# Design review: a nanobody against a STAS domain-containing protein

The target is a STAS domain-containing protein from a Gammaproteobacteria bacterium.

Target sequence: MSSASLSSDDAGVCRVSGALGFDTVTQLPASLPGDGDVVADLSAVERVDSAGLALLLEWVRTARARGRSVVFQGVPGQLSAIARVSGVDEILALDQNTPSDTGGRA

Starting nanobody, numbered sequentially along the chain: EVQLVESGGGLVQPGGSLRLSCAASGFTVSSSAMAWFRQAPGKEREFVAESLLGRVLGYGASVVGRFTMSRDDSKNTVYLQMNSLRAEDTAVYYCAAVVREPDGKLRLYWGQGTLVTVSS

This is the structural model for those sequences.
Amino acid sequence: MSSASLSSDDAGVCRVSGALGFDTVTQLPASLPGDGDVVADLSAVERVDSAGLALLLEWVRTARARGRSVVFQGVPGQLSAIARVSGVDEILALDQNTPSDTGGRA
Amino acid sequence: EVQLVESGGGLVQPGGSLRLSCAASGFTVSSSAMAWFRQAPGKEREFVAESLLGRVLGYGASVVGRFTMSRDDSKNTVYLQMNSLRAEDTAVYYCAAVVREPDGKLRLYWGQGTLVTVSS
């Protein structure tokens, strides 16, 4: 039995939980709620498959169409691994090539 | 209209091989998430194999090393090559797709299934 859920707060953080897969992705919206830049917290995601990755791609696509950015946080290592195998890790920015956002590290 | 049609199931002896086909229409298999699932009588549907954007991402633990997923883009068809079949592989095999619709929604589609029976 698999389920997925998404909750959001007023600060633009969307917490995703459960399994993101073929049996669950249609339970979630195809675009993230809200109007501004959004953080998608994936730390409570238990499992992801190719359908789950397709949903993440759709969240990025729909956000970009509206001039919004999406940042994924709490990304499970297994999710990063299958995103790299499928060639979508750069589109999703999962390898976090954003150390410049936090300033320098010596 | 999106449709998935499985074929290639049948009766096979243990140790034998079958190749299943899933012919897709209404979308392009290499632009979607595709999967094979199976369901044995009285059991929950079980993951078998999956791909995203034409790249195979993985197999179920019970079939890894014996089953191979592939595709033919010119026929818009995905395949499941099943080797070294066992009695426990007996099931209805389903093709599934998550497809981006023009309205911007992702929708899940299933085929009607093809029966594989492994029996001596």

All structures and outcomes here are computed predictions; no binding has been measured.

## Trial 1: L52S/R100D

In the binder, CDR2 residue L52 rests against target L53 and A54, while CDR3 residue R100 forms a salt bridge with target E58, close to the like-charged target R61. Set against the starting design, the L52S/R100D variant is predicted to be a far weaker binder and is dropped. No reliable pose emerges. Lost hydrophobic packing and a new negative charge near target E58 are both plausible causes.

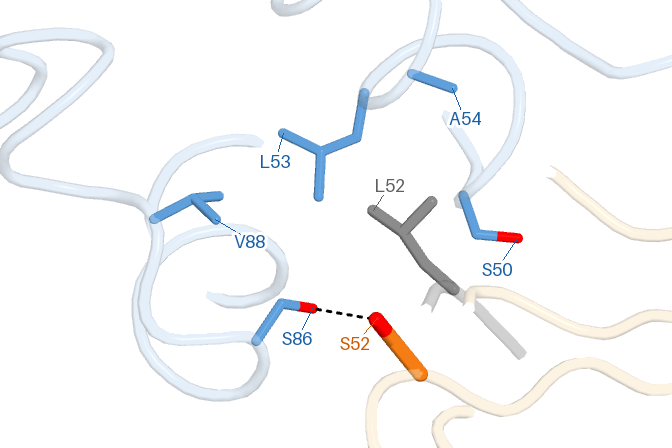
L52S beside target S50, L53, A54, S86 and V88, with the old side chain gray, the new one orange and target residues blue. Throughout, dashed lines are the polar contacts of just the one model drawn; the discussion ignores those that don't recur across predictions.

## Trial 2: L52F/R100S

The same leucine and arginine now become phenylalanine and serine. Predicted affinity increases, and this variant becomes the incumbent. F52 spreads across target S50, L53, A54, L57, S86 and V88, and S100 hydrogen-bonds to target E58. Binder L57 trades target S86 for I82 and V85. The ring probably fills the largely nonpolar patch better, while serine avoids repelling target R61, but their contributions cannot be separated.

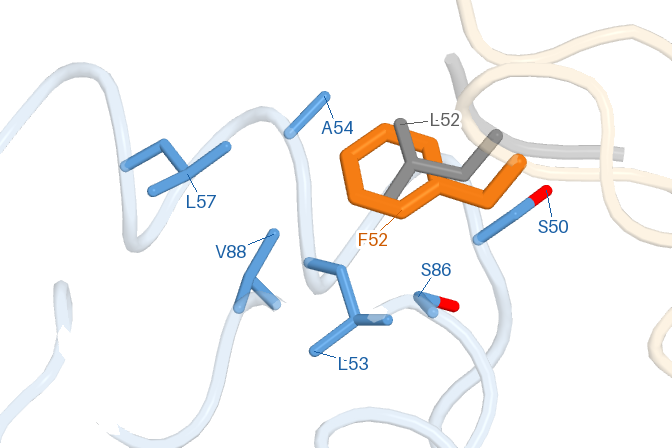
L52F among target S50, L53, A54, L57, S86 and V88.

## Trial 3: A96W

Binder A96, at the base of CDR3, lies against target F22. If A96W were made, binding would be expected to suffer badly, so alanine stays. The variant has no dependable pose. Several binder residues already surround target F22, probably leaving no room for an indole.

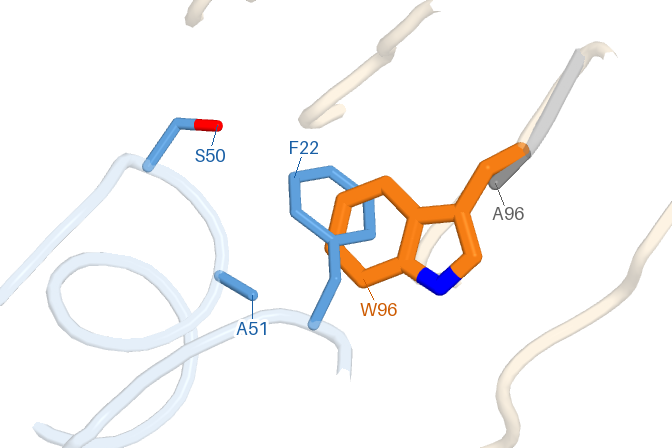
A96W laid onto the earlier design's pose, with target F22, S50 and A51.

## Trial 4: V56Y

Binder V56 in CDR2 only grazes target V85. The predicted consequence of V56Y is strengthened binding, and the mutation is kept. Y56 lies against target I82 and V85, suggesting that the longer side chain covers hydrophobic surface beyond valine's reach. This apparently outweighs a few lost contacts, including a backbone hydrogen bond from binder S51 to target S50.

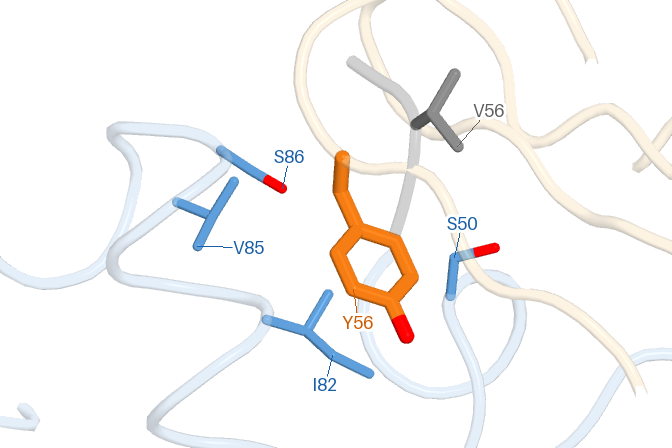
V56Y with target S50, I82, V85 and S86.

## Trial 5: A33V/A35L/F52Y/L106Y

CDR1 residues A33 and A35 touch target F22, binder F52 covers the patch around target L53, and CDR3 residue L106 meets target L55 and E58. The set underperforms the incumbent by a wide predicted margin and is discarded. Without a credible pose, no single mutation can be blamed. All four add bulk at existing contacts, so crowding is plausible.

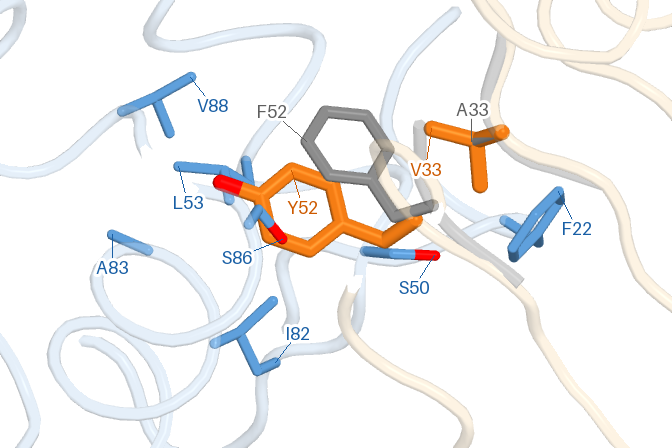
F52Y and A33V laid onto the earlier design's pose, with target residues including F22, S50, L53 and S86.

## Trial 6: E50N/L108G

CDR2 residue E50 hydrogen-bonds to the backbone and side chain of target S50, near the like-charged target D49. CDR3 residue L108 contacts target F22. Compared with the incumbent, the variant is modelled as a much weaker binder and is set aside. N50 loses the bond to the backbone, and G108 merely brushes target T26. Either loss could outweigh the relief of charge repulsion.

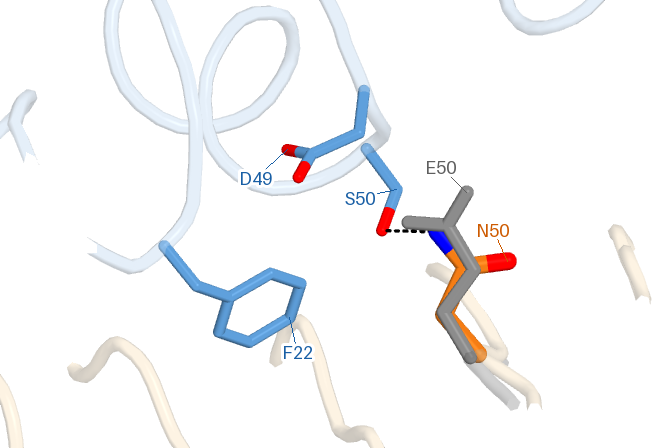
E50N with target F22, D49 and S50.

## Trial 7: S51N/V98T/G104Y/L108G

CDR2 residue S51 scarcely reaches target S50. In CDR3, V98 contacts target F22, V25 and A51, G104 skims target A30, E58 and T62, and L108 contacts target F22. Computed affinity rises, and all four mutations enter the incumbent.

Y104 now lies along target R61, T62 and A65, and the backbone of binder E101 gains a hydrogen bond to target R61. T98 keeps target F22 and A51, N51 has no stable contact, and G108 grazes target T26. The tyrosine's added surface is the likeliest benefit, though it is not isolated. Since L108G is tolerated here, E50N looks the more probable cause of the loss in trial 6.

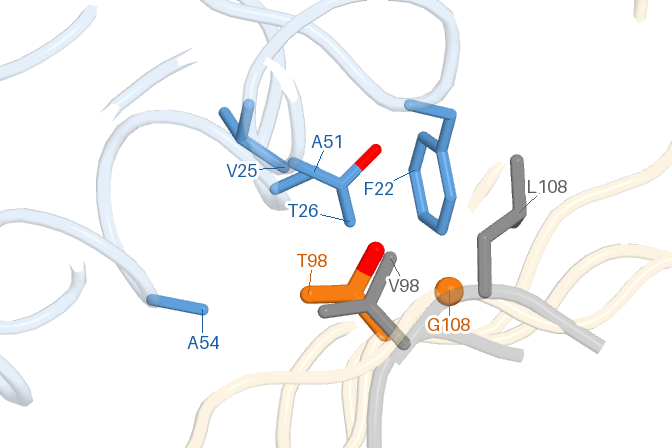
V98T and L108G with target F22, V25, T26, A51 and A54.

## Trial 8: S31R

CDR1 residue S31 makes no lasting contact with the target. If S31R were made, binding would be expected to stay about the same, and the incumbent stands. Arginine finds no steady partner either, presumably because the position lies outside the interface.

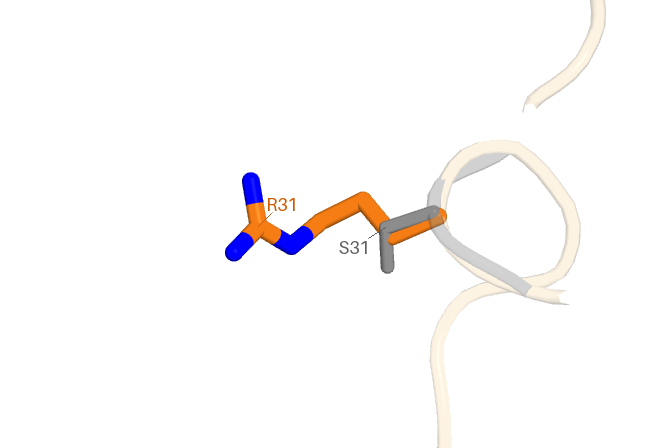
S31R, with no target residue close enough to draw.

## Trial 9: A33K/R55E/T98I/S100A

Binder A33 touches target F22, CDR2 residue R55 rests on target S86, binder T98 meets target F22 and A51, and binder S100 hydrogen-bonds to target E58 and R61. The modelled consequence is greatly weakened binding, and nothing is kept. No trustworthy pose shows why. Lysine beside target F22 and the loss of the serine hydroxyl are suspects, but the other two mutations may contribute.

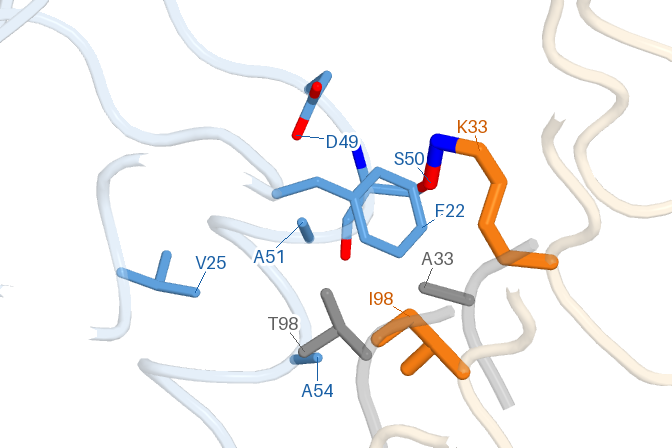
A33K and T98I with target F22, V25, D49, S50, A51 and A54.

## Trial 10: T98V/S100R/Y104G/G108L

These mutations restore the starting CDR3. They replace T98 on target F22 and A51, S100 and Y104 along the target helix from E58 to A65, and G108 near target T26. The set is predicted to fall far short of the incumbent and is rejected.

V98 regains target V25 and L108 regains target F22, but the tyrosine's packing and binder E101's backbone hydrogen bond disappear, as does binder W110's contact with target F22. R100 again pairs with target E58 while sitting near target R61. The contacts around that target arginine appear to be worth more than the recovered packing and salt bridge.

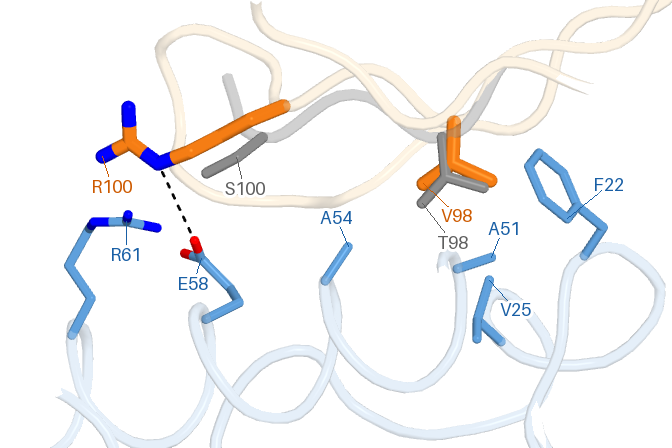
T98V and S100R with target F22, V25, A51, A54, E58 and R61.

## Trial 11: L53W

Binder L53 in CDR2 lightly touches target V88. The L53W variant is predicted to be a roughly equivalent binder and is not adopted. W53 settles against target L57 and V88; the contacts do not explain why this brings no gain.

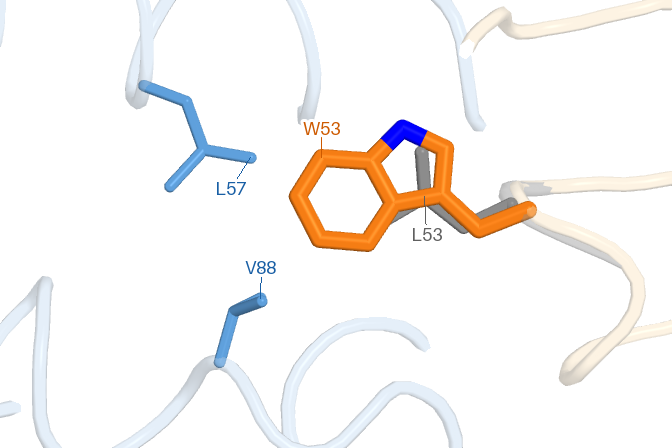
L53W with target L57 and V88.

## Trial 12: Y56I/A97L/Y104W/G108Y

Binder Y56 covers target I82 and V85, and binder Y104 covers target R61, T62 and A65. CDR3 residues A97 and G108 skim target F22 and T26, respectively. Predicted affinity drops sharply, so the incumbent remains. No convincing pose is found. Replacing both tyrosines may spoil their fit, or the extra bulk may distort CDR3.

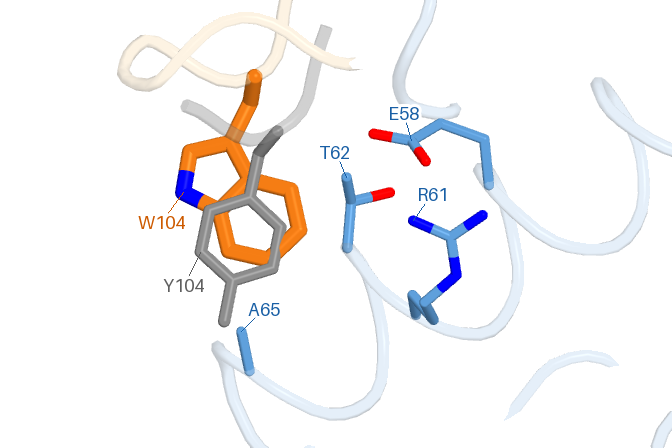
Y104W with target E58, R61, T62 and A65.

## Trial 13: S31R/L57I

In the incumbent, neither S31 nor CDR2 residue L57 holds a steady target contact. If both mutations were made, predicted binding would be essentially untouched, and neither is kept. The new side chains also fail to engage the target, which probably explains the result.

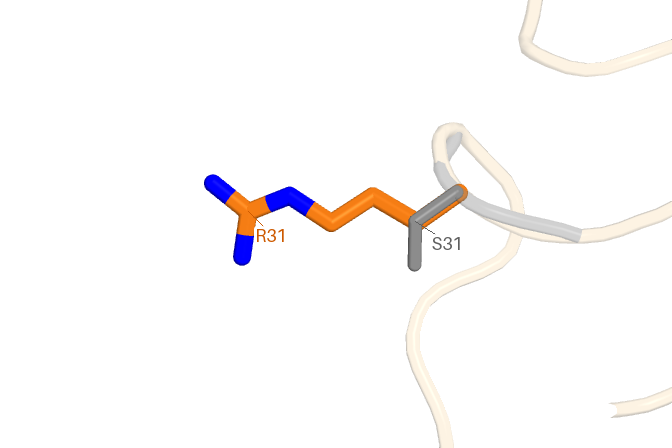
S31R, with no target residue within drawing range.

## Trial 14: L57I

Binder L57, which lacks a stable target contact, now changes alone. The computed consequence is preserved binding, and leucine stays. I57 gains no steady contact. Together with trial 8, this argues against opposing effects cancelling in trial 13.

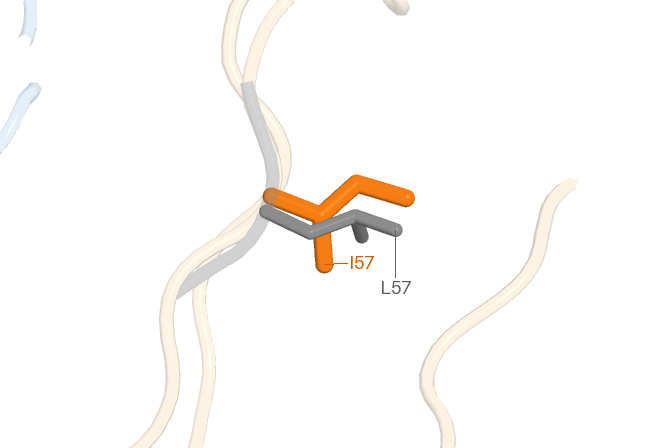
L57I, with no target residue near enough to show.

## Trial 15: S31R/L53W

Binder S31 has no regular target partner, and binder L53 just reaches target V88. The pair roughly matches the incumbent in predicted binding and is not carried forward. W53 again meets target L57 and V88 while R31 stays unengaged, so two individually neutral mutations appear neutral together.

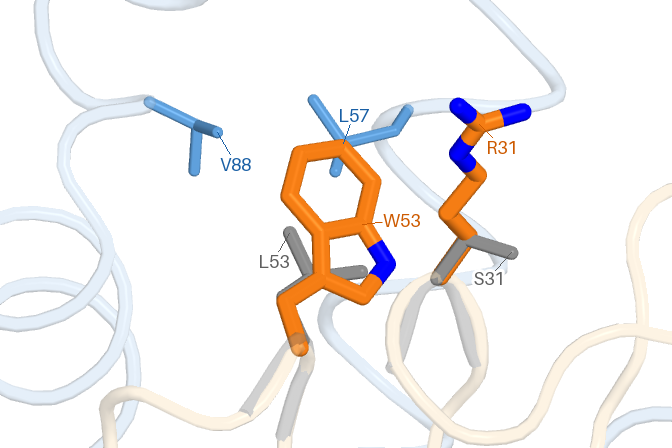
L53W and S31R, with target L57 and V88.

## Trial 16: E50H

Binder E50 lies against target D49 and S50, hydrogen-bonding to the serine's backbone and side chain. Set against the incumbent, the E50H variant is predicted to be a far weaker binder, so glutamate stays. There is no reliable pose. Histidine, like asparagine, probably cannot reproduce both of the carboxylate's hydrogen bonds.

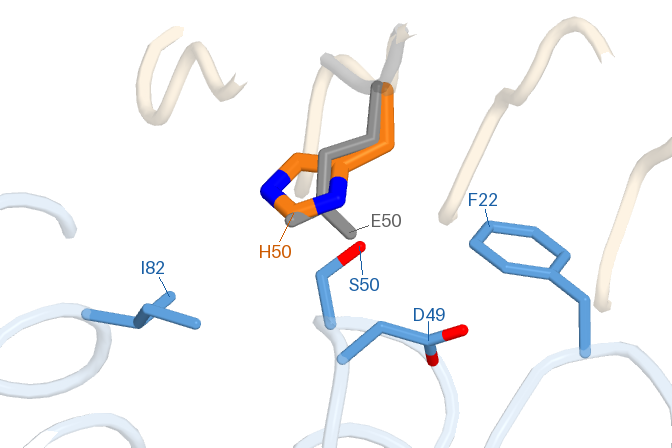
E50H laid onto the earlier design's pose, with target F22, D49, S50 and I82.

## What this target wants from a binder

The best design comes from trial 7 and carries S51N/L52F/V56Y/V98T/R100S/G104Y/L108G. It is predicted to bind far better than the start, with a confidently modelled interface.

Final sequence: EVQLVESGGGLVQPGGSLRLSCAASGFTVSSSAMAWFRQAPGKEREFVAENFLGRYLGYGASVVGRFTMSRDDSKNTVYLQMNSLRAEDTAVYYCAATVSEPDYKLRGYWGQGTLVTVSS

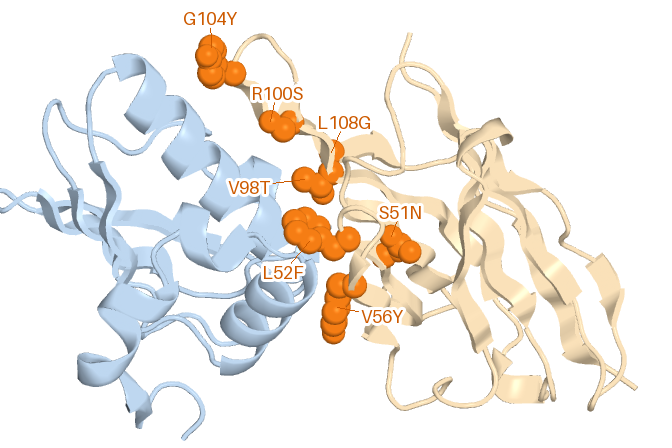
The final complex, with the target pale blue, the binder pale orange and side chains that differ from the start as orange spheres.

The predictions favor aromatic side chains at three binder positions: F52 on the patch around target L53 and A54, Y56 on target I82 and V85, and Y104 along target R61, T62 and A65. Only Y56's benefit is shown in isolation. They also favor glutamate at binder position 50 to hydrogen-bond with target S50, despite the nearby target D49, and a small neutral polar residue at position 100 to bridge target E58 and R61.

Target F22 is enclosed by binder A33, A35, T98 and framework F37 and W110. Here the predictions favor keeping binder A96 small and, less certainly, A33 and A35 too. They disfavor replacing binder E50 and, on evidence from combined mutations, either charge at position 100. The mutations tried at binder positions 31, 53 and 57 offer no predicted gain.